# Interface swaps in a nanobody designed against a barstar domain protein

The starting design was a 117-residue nanobody (VHH) that sat across helices and loops of a barstar (barnase inhibitor) domain-containing protein from Eubacteriales. Nothing was assayed, and all structures and binding effects were model predictions.

Target sequence: MEEKKTITLDLTDCKYLGELHERIRTAFDFPEWYGANLDAFWDLLSSECDADEVILTGVNTMPEELRKYMSDIYKILDRKTAERENYSRIYADIKPFSYKIEF

Starting design: EVQLVESGGGLVQPGRSLTLSCAASGSTFKNLGMGWYRQAPGKQRELVAAISGDRTFYADSVKGRFTISRDNAKNSIYLQMNSLRPEDTALYYCARLKGYYSLKFYWGQGTQVTVSS

Computed backbone of the complex, before any changes:
Amino acid sequence: MEEKKTITLDLTDCKYLGELHERIRTAFDFPEWYGANLDAFWDLLSSECDADEVILTGVNTMPEELRKYMSDIYKILDRKTAERENYSRIYADIKPFSYKIEF
Amino acid sequence: EVQLVESGGGLVQPGRSLTLSCAASGSTFKNLGMGWYRQAPGKQRELVAAISGDRTFYADSVKGRFTISRDNAKNSIYLQMNSLRPEDTALYYCARLKGYYSLKFYWGQGTQVTVSS
């Protein structure tokens, strides 16, 4: 039985976009050359992330502008969820992916 | 690094059979899922069949006619194609997952299958 891997992305008191992406880089263990944008996030999330679940915390503490930006982050997480669900029906090696927001 | 070499393609008449082979070489440390994909001219590459662990998967268009199998000792997979039809004409690619968590594949160069009278 393979163990579930969970990543926690703590965004408590995150105030700036650069800080948001640095927290992403750290939580997902992306390399130092991470491009810190939505395309870079998808590229590394889709190819390098071995997590089964992402837990996002502290989103309600963020400025309105960053909370709006998070909707694009959620779309990317949804994309991984949908692709992992599809491939998990085809290949036994592929596990489902999910995320949740804890307040 | 993984290299995939397909073989067994050719020109066959409708209703006949053909067996494709794919040998994986290079890194042999992972026995991840493998599959056959095909691409006809002007169309997108599509899954034909996949094998991973004890699981096999077939596209609806080939179910009942094609059979995928694996020989782990030879790091090879096979595709037995029976009752071939002109619409099966395509370049057939072997693919192997790069990892459990990546939706990326190593790809072979492809082997042509042409079904025509």
């Amino acid at each position: 039985m393979e163990e579930k891997k969970t990543i926690t992305l703590d965004l408590t008191d995150c105030k700036y976009l650069g800080e948001l992406h640095e927290r992403i880089r750290t939580a997902f263990d992306f390399p130092e050359w991470y491009g810190a944008n939505l395309d870079a996030f998808w590229d590394l999330l889709s190819s390098e992330c071995d997590a089964d679940e992402v837990i996002l915390t502290g989103v309600n503490t963020m400025p309105e502008e960053l909370r709006k930006y998070m909707s694009d982050i959620y779309k990317i997480l949804d994309r991984k969820t949908a692709e992992r669900e599809n491939y998990s029906r085809i290949y036994a090696d592929i596990k489902p992916f999910s995320y949740k927001i804890e307040f | 690094e993984v290299q995939l070499v397909e073989s067994g393609g050719g020109l066959v008449q409708p209703g006949r059979s053909l067996t494709l082979s794919c040998a994986a070489s290079g890194s042999t440390f992972k026995n991840l899922g493998m599959g056959w994909y095909r691409q006809a001219p002007g169309k997108q590459r599509e899954l034909v069949a996949a094998i991973s662990g004890d699981r096999t998967f077939y596209a609806d268009s080939v179910k009942g006619r094609f059979t995928i199998s694996r020989d782990n000792a030879k790091n090879s997979i096979y595709l037995q194609m029976n009752s071939l039809r002109p619409e099966d004409t395509a370049l057939y690619y072997c693919a192997r997952l790069k990892g459990y968590y990546s939706l990326k594949f190593y790809w072979g160069q492809g082997t042509q299958v042409t079904v025509s009278s």

Residues were numbered sequentially along each chain, without an antibody scheme. Binder residues Y37, A50, S52, L97 and F105 surrounded target Y91, while L47 and F57 rested on target I90. Nearby, binder G33, S52 and R55 made hydrogen bonds to target D93, A92 and S88, respectively. CDR3 extended to target S46, S47, C49 and D50 and to the helix bearing E83, R84 and Y87. Each trial was compared with the best design so far, termed the baseline.

## 1. R55V

The R55V variant's predicted grip on the target was looser than the baseline's. In CDR2, arginine had touched target A92 and hydrogen-bonded to the backbone of S88. Valine kept only the A92 contact, suggesting that a long side chain able to donate a hydrogen bond was useful here.

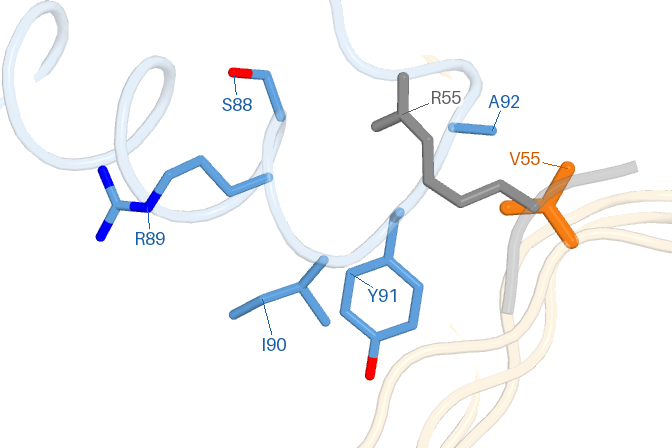
R55V is shown with the old side chain in gray, the new one in orange and target S88 through A92 in blue. The close-ups each come from a single predicted structure, whose polar contacts are dashed; only those that persist from model to model count as bonds in the text.

## 2. G33V

With G33V, the complex was expected to form far less readily. The backbone of this CDR1 glycine had bonded to target D93, and the variant could not be placed reliably. Valine may have crowded the target loop or disfavored a backbone shape accessible to glycine.

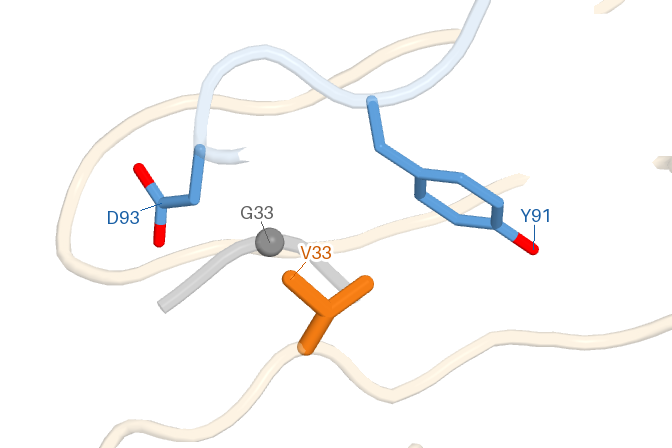
G33V is shown beside target Y91 and D93.

## 3. S52Y

Predicted binding after S52Y was greatly reduced. The CDR2 serine had fitted against target Y91 and A92 and bonded to the A92 backbone. No dependable arrangement emerged with tyrosine, whose ring was probably too large for that space.

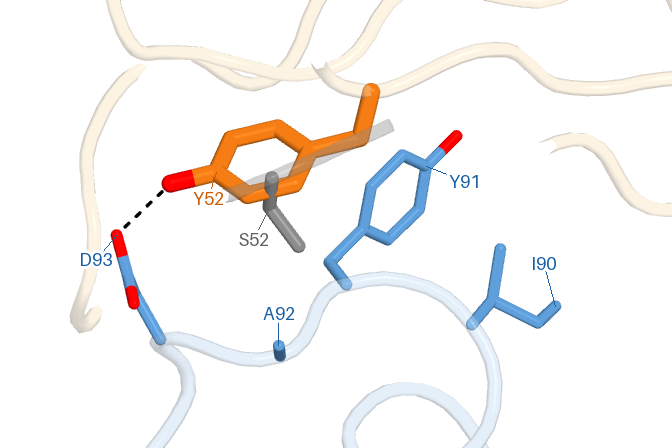
S52Y is shown with target I90 through D93.

## 4. A50P

A50P was computed to be strongly unfavorable for binding. The CDR2 alanine had lain against target Y91, whereas the variant's position was uncertain. Proline lacks an amide hydrogen and restricts the backbone, so it may have distorted the strand supporting this contact.

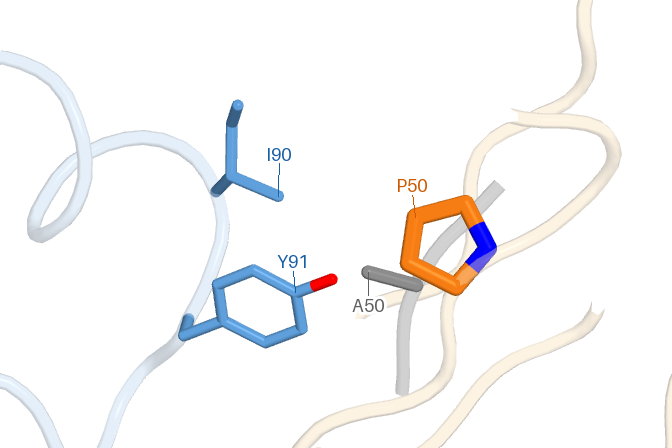
A50P is shown near target I90 and Y91.

## 5. Y100K

With Y100K, predicted binding stayed about the same. The CDR3 tyrosine had leaned on target D93, while lysine formed a salt bridge with target E2 and bonded through its backbone to R84. Binder R55 also gained a bond to the target R89 backbone, and binder L97 reached D93. The cost of desolvating charged groups may have offset these gains, and the swap was not retained.

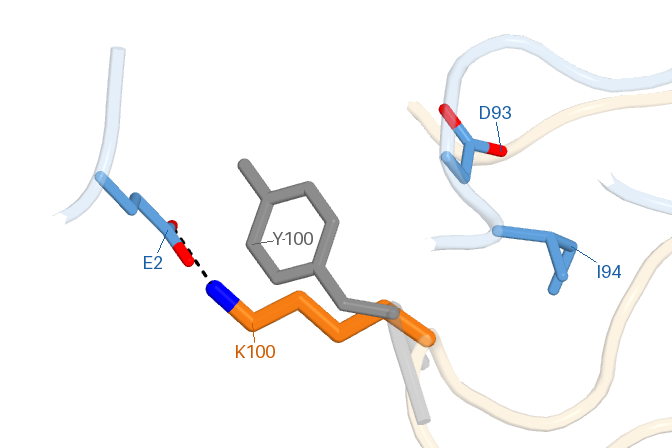
Y100K is shown with target E2, D93 and I94.

## 6. S52L/Y100F

The S52L/Y100F variant's modelled grip was far looser. Leucine removed the hydroxyl that had bonded to the target A92 backbone, while phenylalanine preserved the ring that had met target D93. The variant had no reliable placement. Crowding at position 52 would agree with trial 3, although these swaps were not separated.

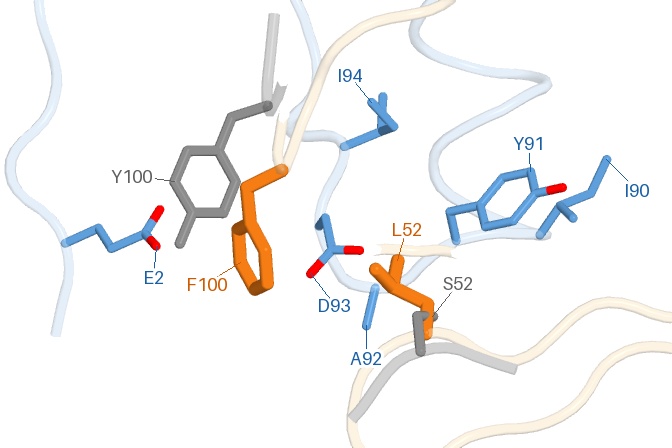
S52L/Y100F is overlaid on the earlier design's pose, with target E2 and I90 through I94.

## 7. L103I

With L103I, the complex was expected to form more readily. The CDR3 leucine had contacted target E83, R84 and Y87 and shared a backbone hydrogen bond with S46. Isoleucine kept E83 and Y87, gave up the others and reached target I94. Elsewhere, binder L97 met target D93, the binder Y100 backbone bonded to target R84, and binder K104 left target S47. Branching nearer the backbone may have suited the hydrophobic surface of Y87 and I94. This variant became the baseline.

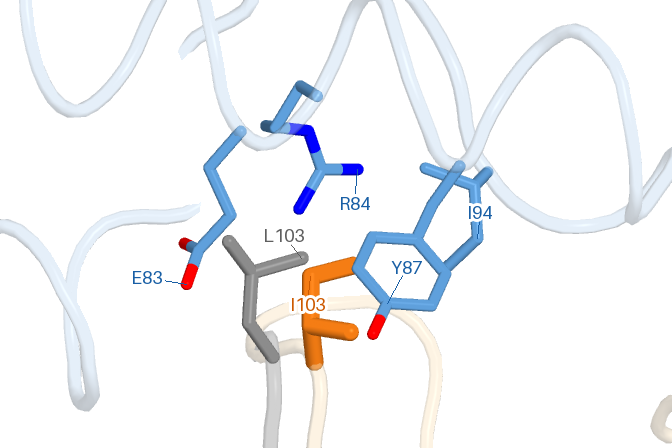
L103I is shown among target E83, R84, Y87 and I94.

## 8. S52R/R55Y

Predicted binding after S52R/R55Y fell sharply. The original CDR2 side chains had bonded to the target backbone at A92 and S88, and the new complex was too uncertain for contacts to be assigned. Bulk at position 52, loss of the flexible donor at 55, or both could have been responsible.

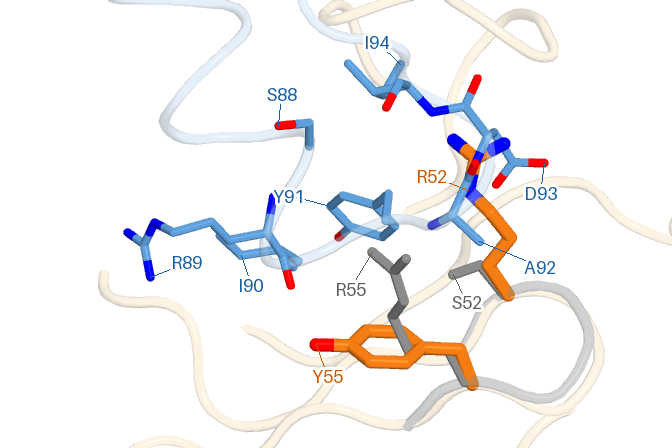
S52R/R55Y is overlaid on the earlier design's pose, with target S88 through I94.

## 9. Y101W/F105D

Y101W/F105D was computed to be highly unfavorable. In CDR3, Y101 had touched target D50 and bonded through its backbone to R84, while F105 had rested on target Y87 and Y91. No trustworthy pose was obtained. Aspartate would put a charge against those aromatic rings, and tryptophan might not fit, but neither effect was isolated.

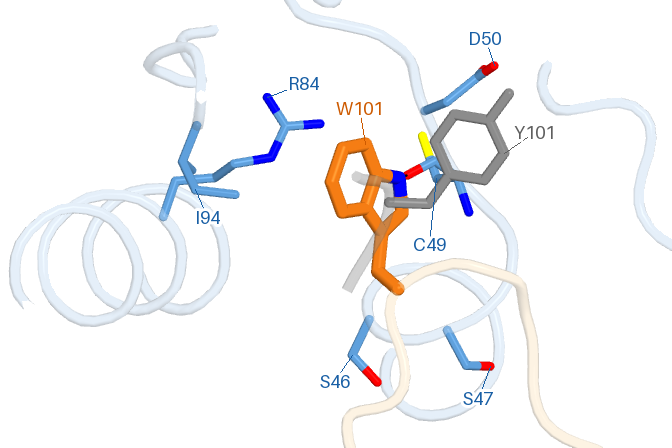
Y101W is shown with target S46, S47, C49, D50, R84 and I94.

## 10. R55K/Y101N

With R55K/Y101N, predicted binding went up. Lysine kept arginine's contacts and added a hydrogen bond to the target R89 backbone. Asparagine remained against target D50 and bonded to the D52 and R84 side chains and the D50 and K95 backbones, while its own backbone paired with that of target D93. Binder K104 gained a salt bridge with target E48, although binder Y100 lost its bond to R84 and I103 moved off target I94.

A compact amide that both donates and accepts hydrogen bonds plausibly suited this polar site, but the gain could not be assigned to either swap alone. Both entered the baseline.

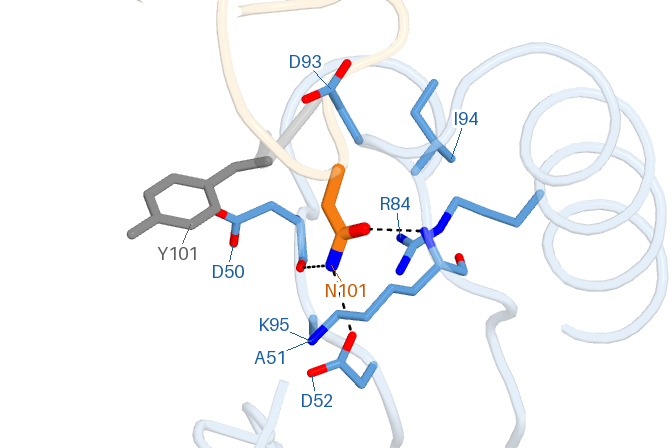
Y101N is shown with the old binder overlaid on the new pose, near target D50, D52, R84, D93 and K95.

## 11. L32V/S52T

The L32V/S52T variant's predicted grip was looser. Shortening L32 in CDR1 left it only grazing target D93. Threonine preserved the bond to the target A92 backbone but exchanged contact with Y91 for D93. Binder Y100 gained target D50, whereas binder K55 lost its bonds to target S88 and R89, and binder L97 lost D93. Even these conservative swaps appeared to disturb the fit around the target loop.

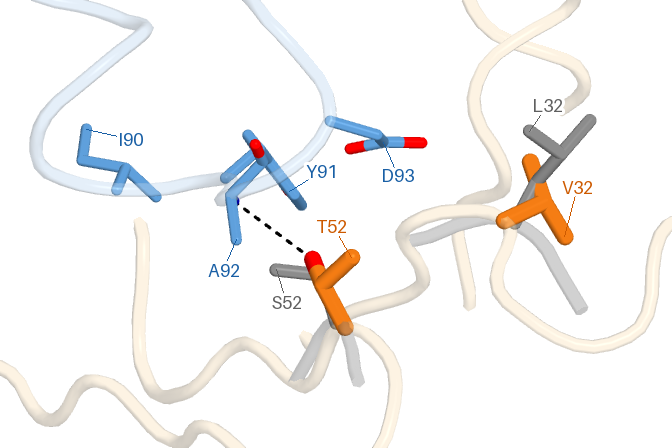
L32V/S52T is shown beside target I90 through D93.

## 12. G35I/K104R

With G35I/K104R, the complex was expected to form much less readily. Binder G35 in CDR1 had lain just within reach of target Y91, and K104 in CDR3 had touched target S47 and paired with E48. The variant's binding mode was unresolved. Because arginine preserved the charge, crowding by isoleucine was a plausible but untested cause.

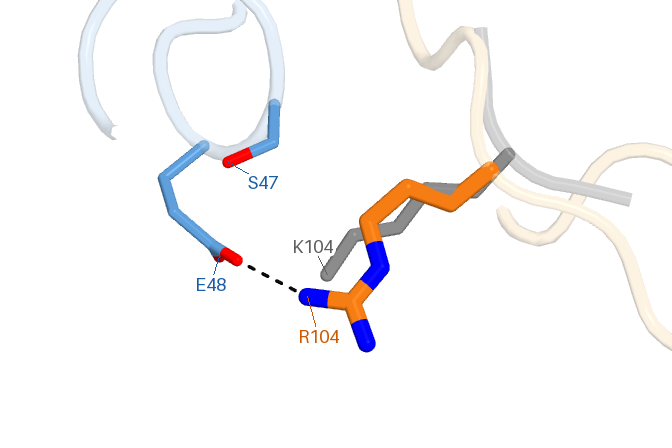
K104R is shown with target S47 and E48.

## 13. S102I

Predicted binding after S102I improved. The CDR3 serine had only brushed target I94, whereas isoleucine lay along target S47, E48, C49 and D50. Binder I103 regained target I94, and binder K104 lost its salt bridge with E48. The added packing apparently outweighed that loss, and S102I joined the baseline.

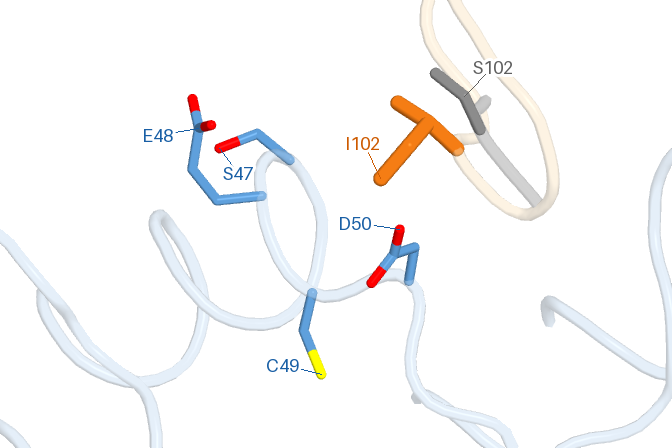
S102I is shown beside target S47 through D50.

## 14. I102G/I103L

I102G/I103L was computed to be strongly unfavorable. Glycine gave up the stretch from target S47 to D50 and scarcely reached I94, while leucine retained only target E83. Binder N101 lost its side-chain bonds to target D52 and R84, though its backbone bonded to R84, and binder Y100 lost target K95. Reduced packing and greater flexibility may together have loosened CDR3.

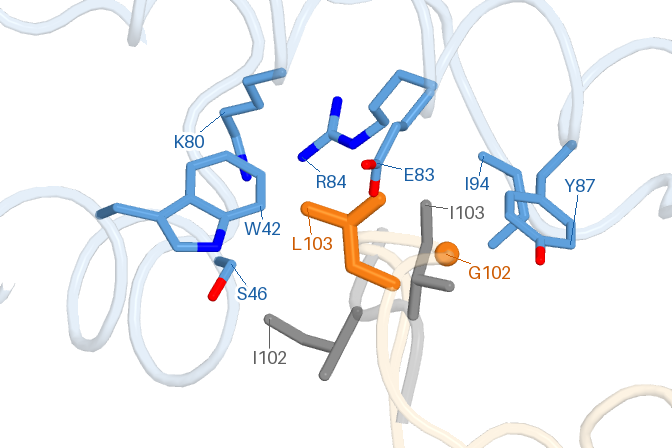
I102G/I103L is shown with target residues including S46, E83, R84, Y87 and I94.

## 15. S52T/I102L

With S52T/I102L, predicted binding went down. Threonine again traded target Y91 for D93, and leucine covered target E48 through D50 but missed S47. Binder L32 and L97 both lost D93. New contacts from binder N101 to target R84 and K95, and a restored salt bridge from binder K104 to E48, evidently did not compensate. Either swap could have impaired the fit.

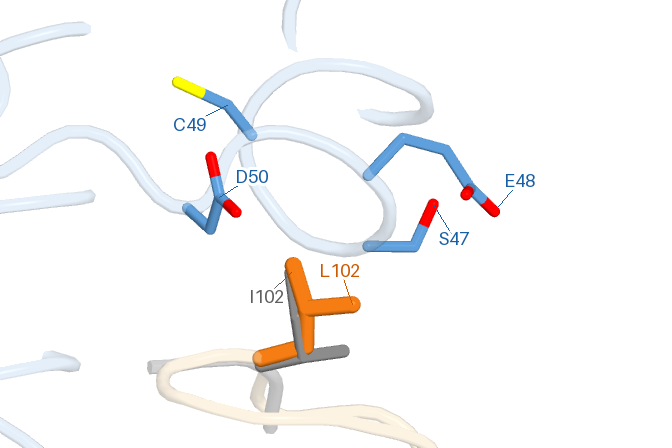
I102L is shown beside target S47 through D50.

## 16. K55R/N101Y

The K55R/N101Y variant's modelled grip was far looser. Arginine reproduced lysine's contacts. Tyrosine touched target D50 and K95 and bonded through its backbone to R84, but lacked asparagine's hydrogen-bond network, and binder Y100 lost target K95. The contacts therefore pointed toward position 101, although, as in trial 10, both positions changed together.

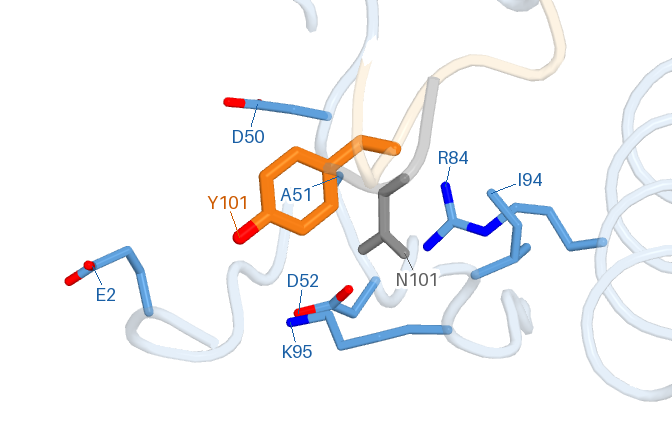
N101Y is shown with target residues including D50, D52, R84 and K95.

## Final design and target preferences

The best design came from trial 13 and carried R55K/Y101N/S102I/L103I. It was predicted to bind far better than the start, with a confidently modelled interface.

Final design: EVQLVESGGGLVQPGRSLTLSCAASGSTFKNLGMGWYRQAPGKQRELVAAISGDKTFYADSVKGRFTISRDNAKNSIYLQMNSLRPEDTALYYCARLKGYNIIKFYWGQGTQVTVSS

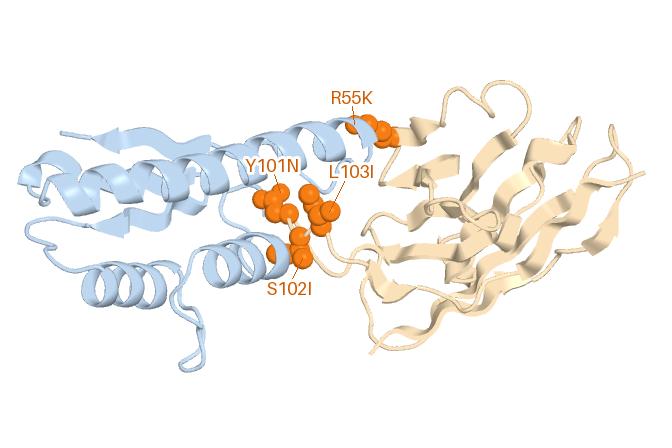
The final complex is shown with the target in pale blue, the binder in pale orange and side chains that differ from the start as orange spheres.

The predictions favored a close fit around target I90 through D93, with small residues at binder positions 33, 50 and 52, and possibly 35. Binder Y37, L47, F57, L97 and F105 supplied the surrounding, largely hydrophobic contacts, though none was tested alone. Position 55 was best served by a long hydrogen-bond donor, lysine or arginine, reaching the target backbone near S88.

In CDR3, the favored combination placed asparagine at 101 among target D50, D52 and R84, isoleucine at 102 along target S47 through D50, and isoleucine at 103 against target Y87 and I94. Added salt bridges did not reliably help. The predictions argued against bulk at 33 or 52, proline at 50 and a short nonpolar residue at 55, and, from paired swaps only, against glycine at 102 or an acidic residue at 105.